The target is spore-associated protein A from an unclassified Nonomuraea, possibly just one domain of it. Its binding site combines a helix near the N-terminus with loops bearing aromatic, aliphatic and polar side chains.

Target sequence: MSAKTIVAAYLLVAGTLATAAPAQAATETPQSVCGSGFRVVKDGVRTIKDRQGVELGKVFLLYNRRTGYNCVVTFRTLFDTGHAKTRMSATLTVQTTTPPLTSSKTTSGVYSRHTKPVKLFARGLCVKYSGTIQSVTPAWAGKGGRDKWGNCGR

The starting design, an 86-residue minibinder with three helices: SQAELARRFRQLLDLVLFLLNHFEKNPEIFPILEKFADKAMKAFKKFQDSSDEEEQKQILDKILQDFEKMMEEVEKEEEEQRRRNQ

The predicted pose of the binder on its target:
């Protein structure tokens, strides 16, 4: 398929979506992805930016008070039309009292909108969190998160 | 309006990302697209930092002109590839 044909097809699809009122259909949220009982915590939102400082997405830290689990999920905010898929990740790190003194879990996959959730038990423990958005070009990739311990006394 | 200009710029970036994905394995075309993608994101940052609609329009018009030039280069390379593969 030629580049000219691709551009024409893209403009037809994007043009019809742009001229039709975007459906206000249920948009997935960090809470809906993490599941029942999870809420975004204080200092639980960080921006993922590219080299130019352009926001590509956000990474969210949530906590469930009933279960003691933290949840991390990464959402795309630029290129969120569903037409582009790139590798995205979410990482949750929990401070433990036994060696190696941390426990960490990462989910990674090729997505258009958001990662799957990462969950670890973290009641009373400090956490770090991060997310990445990759692209076929390094110029359009980024990482964000909190590389300092926080949310220690939930 | 500034909102409409932003929508148009985001649509351009979406299109460029689609083209990058499509030509990912094409060593002659992908570098052409990648060079433009870097330029486009730099322009988008300047666009976002501007509060002046006229300045935003000028930035968008310029990057759209550059897009057209980039596409001409891509189309030329596609024709060359087709001739080599006949």

All structures and effects on binding here are computational calls, based on how a model judges the interface, and none is measured. Each trial mutates the parent sequence, the best design so far.

Q: Binder L13, in helix 1, rests against target L78, F79 and W140. What does L13W do?

A: Predicted affinity falls sharply, and the model finds no reliable placement for the binder. Tryptophan may be too bulky for this hydrophobic patch.

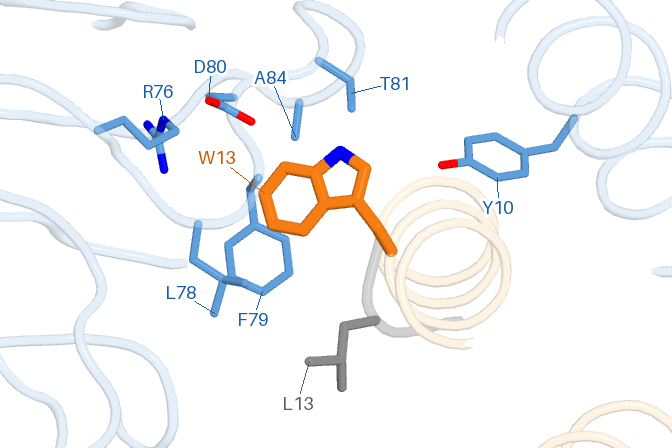
L13W laid onto the parent's pose near target L78 and F79, with the old side chain gray, the new one orange and target residues blue. Dashes in these pictures mark polar contacts in a single prediction; the text follows the consensus of the predictions, so the two can differ.

Q: In binder helix 3, M71 touches target A3 and V7, E75 touches K4, and E78 meets S2 and hydrogen-bonds to A3's backbone. What follows from M71T, E75Y and E78W?

A: The modelled interface deteriorates badly. All three positions lose steady contact, the binder shifts, and helix 1 loses some packing. Helix 3 may help hold the binder in register, though no single mutation can be blamed.

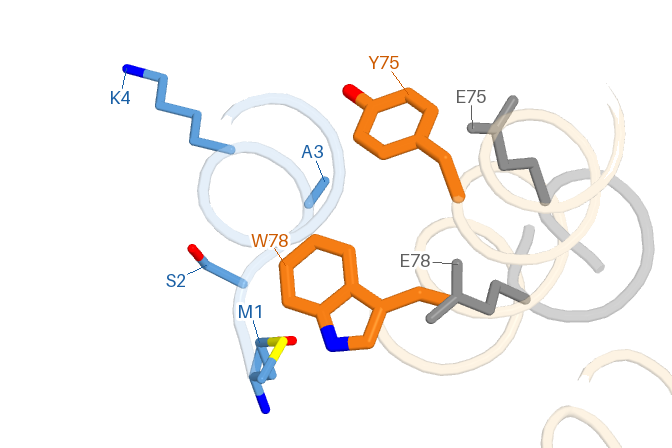
E78W and E75Y beside target M1, S2, A3 and K4.

Q: Binder L13 lies on the hydrophobic patch, L20 on target V136, and K42 on target Q52. How do L13Y, L20F and K42Y fare?

A: They greatly underperform in silico, leaving the binding mode uncertain. Crowding by the new rings is plausible, but their effects cannot be separated.

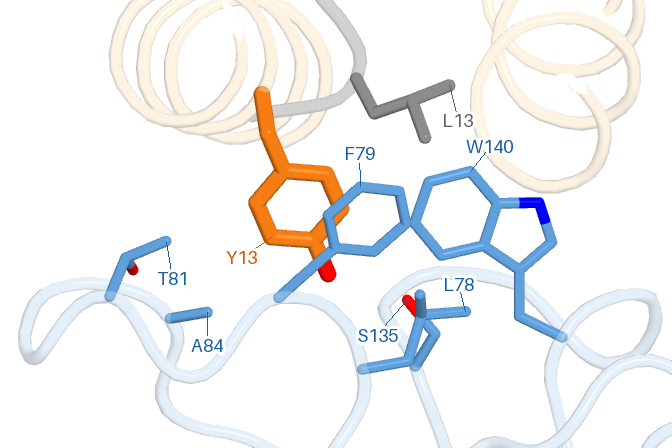
L13Y near target L78, F79 and W140.

Q: Binder D14, in helix 1, touches target F79. What happens with D14E?

A: Predicted affinity rises, and this becomes the parent sequence. E14 hydrogen-bonds to target Y10 and T81 and lies against Y10, F79 and A84. The extra methylene probably brings the carboxylate within reach of those polar partners. Binder F18 also trades target I6 for H83 and A84, while L13 leaves L78.

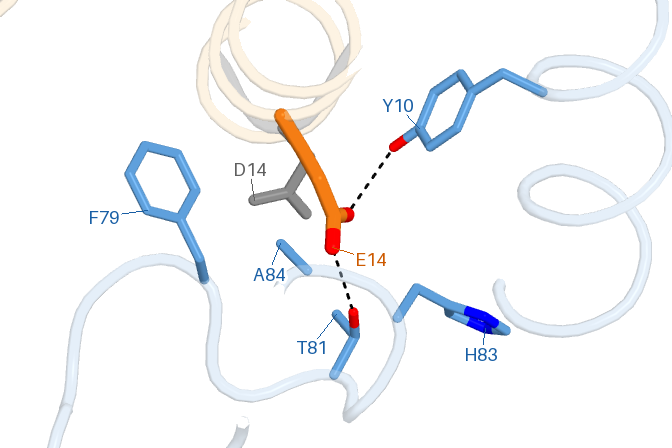
D14E among target Y10, F79, T81 and A84.

Q: Binder Q11, in helix 1, makes a hydrogen bond involving the backbone with target Y10. What about Q11R?

A: Predicted binding is greatly reduced, with no dependable docking. The contacts do not explain why.

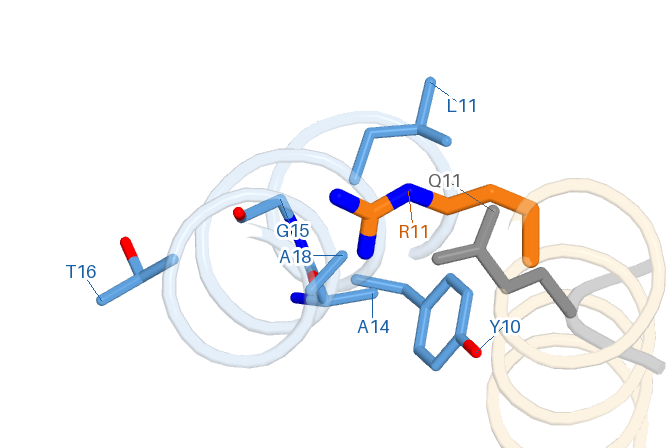
Q11R laid onto the parent's pose near target Y10, L11 and A14.

Q: Binder F44, in helix 2, sits against target V54 and L78. Does F44Y matter?

A: Predicted binding is essentially unchanged, so the parent sequence stays. Tyrosine keeps the same partners, suggesting that the ring does the work and the hydroxyl is tolerated.

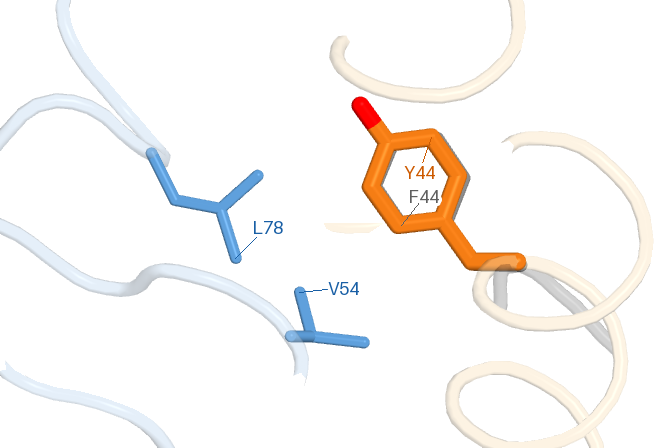
F44Y against target V54 and L78.

Q: Binder L13 now touches target F79 and W140. What does L13I do?

A: It is computed to be unfavorable. Isoleucine keeps both partners, but binder E14 and F18 lose target A84, and L19 loses A3. Branching nearer the backbone may change how helix 1 settles.

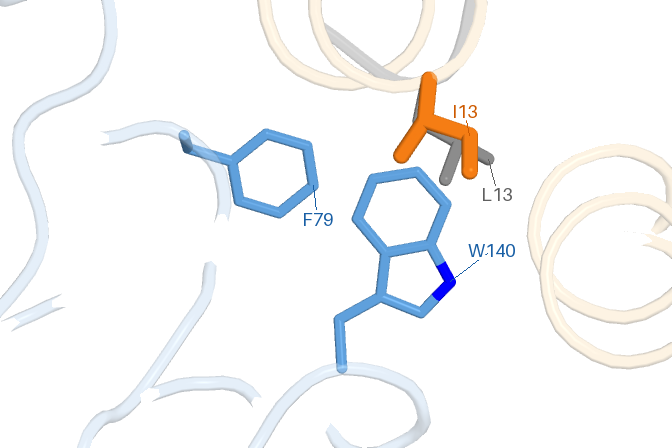
L13I against target F79 and W140.

Q: Binder L13 contacts target F79 and W140, L20 contacts V136, and M71 contacts A3 and V7. How do L13F, L20F and M71R fare?

A: Predicted affinity falls steeply, and no convincing complex emerges. Added bulk, or a charge against nonpolar residues, could be responsible.

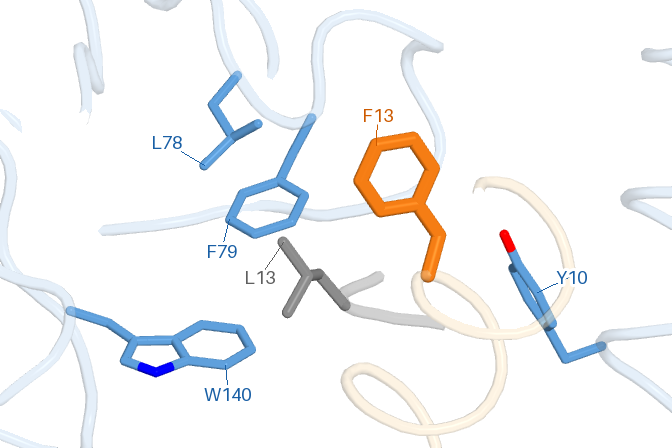
L13F laid onto the parent's pose near target L78, F79 and W140.

Q: Binder F18 lies against target Y10, H83 and A84, while A43 and D61 have no steady target contact. What follows from F18I, A43S and D61E?

A: The variant underperforms heavily in silico and has no settled placement. Losing the aromatic ring is a plausible cause, though the other mutations could affect the binder's fold.

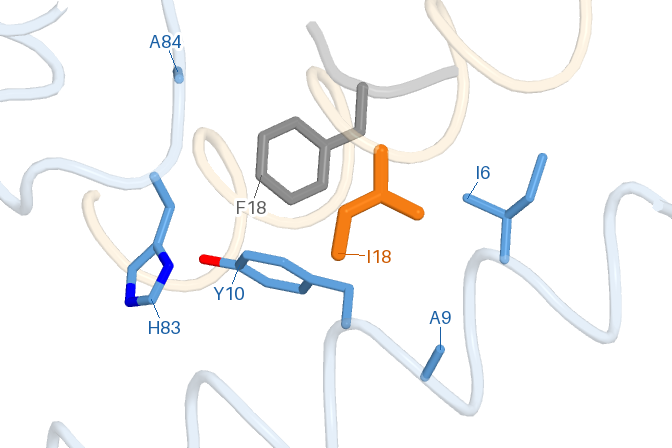
F18I laid onto the parent's pose near target Y10, H83 and A84.

Q: Binder E14 hydrogen-bonds to target Y10 and T81. What happens with E14P?

A: The modelled interface deteriorates severely, and the binder's position becomes uncertain. Proline cannot make those side-chain bonds and probably distorts helix 1.

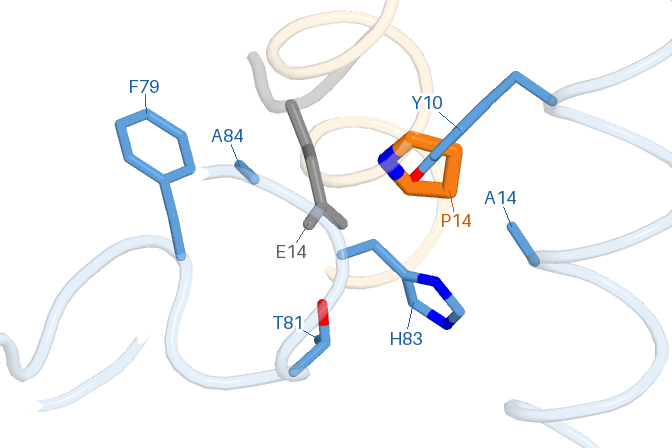
E14P laid onto the parent's pose near target Y10, F79 and T81.

Q: Binder Q11 bonds to target Y10, N21 grazes K85 and V136, and F44 touches V54 and L78. How do Q11R, N21Q and F44Y fare together?

A: They outperform the parent sequence in silico, and all three are carried forward. R11 keeps the Y10 bond, rests on Y10 and T81, and forms a salt bridge with target D80. Q21 hydrogen-bonds to target K85's backbone and contacts V136, while Y44 keeps its partners.

The new polar links may explain the gain. Yet Q11R alone was strongly unfavorable in the model, F44Y alone was neutral, and N21Q is untested alone, so the credit belongs to the combination.

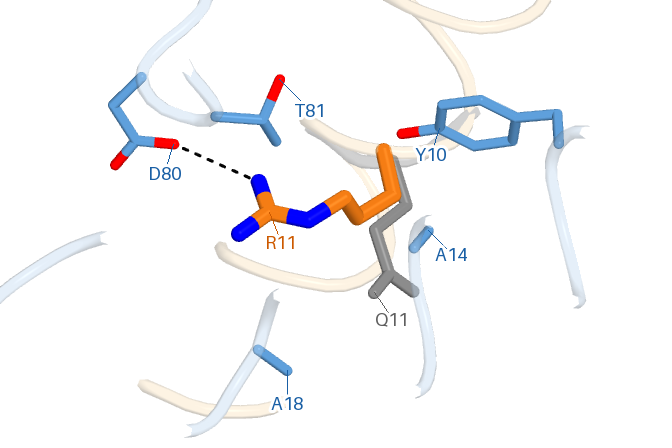
Q11R beside target Y10, D80 and T81.

Q: Binder L13 touches target F79 and W140, Q21 bonds to K85's backbone, and Y44 touches V54 and L78. What do L13N, Q21K and Y44F do?

A: Predicted binding is much reduced, with no trustworthy pose. A polar residue on the hydrophobic patch, or lysine near target K85, may be costly, but neither is isolated.

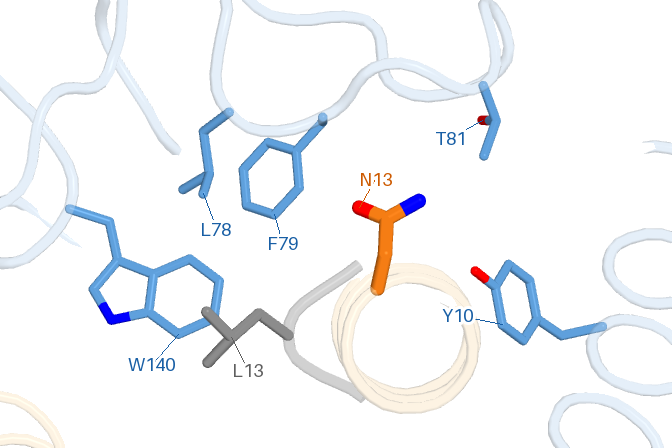
L13N laid onto the parent's pose near target F79 and W140.

Q: Binder L15 meets target V7 and Y10, F30 meets V136, and F67 brushes V7. What follows from L15M, F30Y and F67A?

A: Predicted affinity falls. M15 keeps its partners and Y30 hydrogen-bonds to target V136's backbone, but A67 has no steady contact and binder E34 loses its packing against target T137. The new bond seems not to offset the lost packing, perhaps including some within the binder.

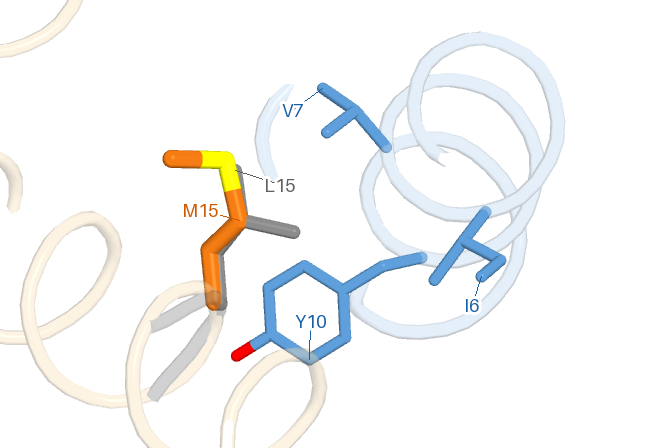
L15M near target I6, V7 and Y10.

Q: Binder L13 touches target F79 and W140, E14 bonds to Y10 and T81, and the loop residue E24 touches V136. What about L13F, E14W and E24L?

A: The set is computed to be highly unfavorable. The binder docks differently, with W14 against target Q52, V54 and W140, and neither F13 nor L24 in steady contact. Losing E14's bonds while adding bulk may undo the original fit.

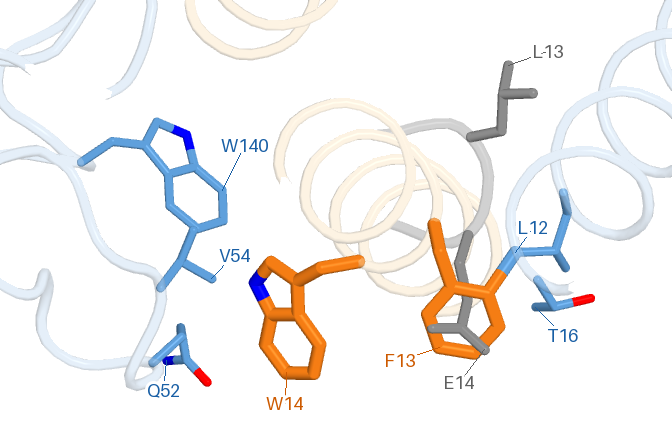
E14W and L13F near target Q52, V54 and W140, with the old binder laid onto the new pose.

Q: Binder D38, in helix 2, forms a salt bridge with target R51. What does D38G do?

A: Predicted affinity drops sharply, and the model cannot place the binder with confidence. Glycine removes the charge pair and may also loosen the helix.

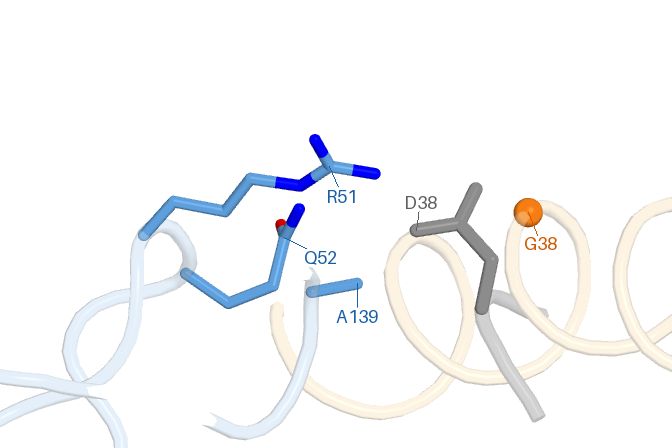
D38G laid onto the parent's pose near target R51, Q52 and A139.

Q: Binder R10 touches target L78 and pairs with D80, while F67 and E75 only skim V7 and K4. How do R10Q, F67M and E75K fare?

A: They fall far behind in silico, with no clear binding mode. The lost salt bridge may matter, as may a positive charge near target K4.

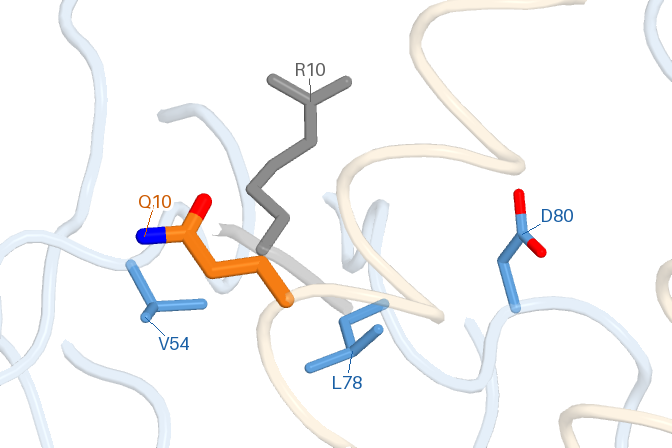
R10Q near target V54, L78 and D80.

Q: Binder E75 makes only glancing contact with target K4. What happens with E75A?

A: Predicted binding stays about level, and the mutation is not kept. Alanine remains marginal to K4, suggesting that this glutamate contributes little.

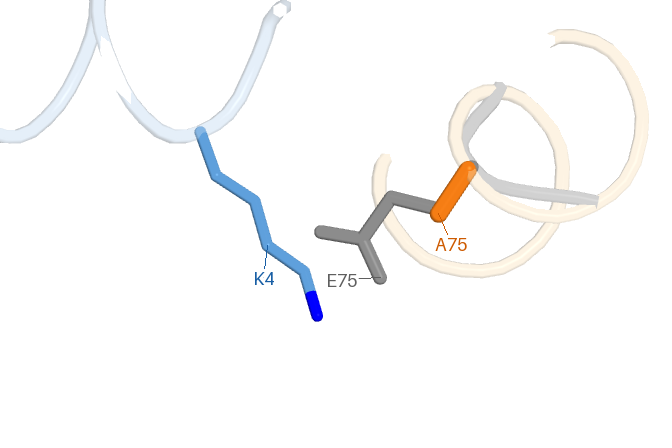
E75A beside target K4.

Q: Binder L17, in helix 1, nestles against target F79, A84 and T86. What does L17V do?

A: The modelled interface deteriorates. Valine touches F79 and W140 but not A84 or T86, and binder L13 trades F79 for L78. The shorter side chain probably underfills the space.

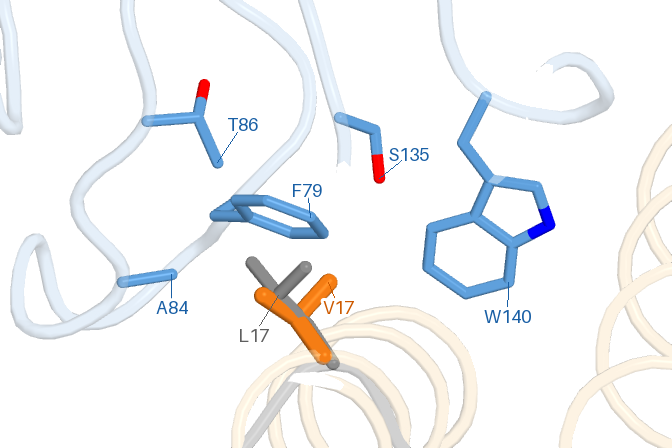
L17V among target F79, A84, T86 and W140.

The best design overall carries Q11R, D14E, N21Q and F44Y. It far outperforms the starting design in silico, with a confidently modelled interface.

Final sequence: SQAELARRFRRLLELVLFLLQHFEKNPEIFPILEKFADKAMKAYKKFQDSSDEEEQKQILDKILQDFEKMMEEVEKEEEEQRRRNQ

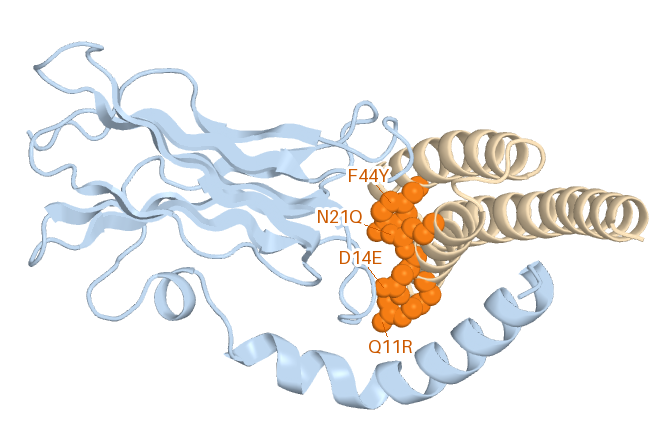
The final complex, with the target pale blue, the binder pale orange and side chains that differ from the start as orange spheres.

The predictions favor a closely fitted hydrophobic center on binder helix 1: leucine at 13 against target F79 and W140, and leucine at 17 against F79, A84 and T86. Around it, they favor glutamate at 14 for target Y10 and T81, and aspartate at 38 for target R51. Arginine at 11, facing target D80, is favored only alongside Q21 and Y44.

Less directly, combined mutations support keeping binder R10, F18, L20, and the M71 and E78 contacts with the target's N-terminal helix. Binder position 44 accepts phenylalanine or tyrosine, and 75 tolerates alanine. The predictions argue against bulkier or beta-branched residues at 13, valine at 17, proline at 14 and glycine at 38.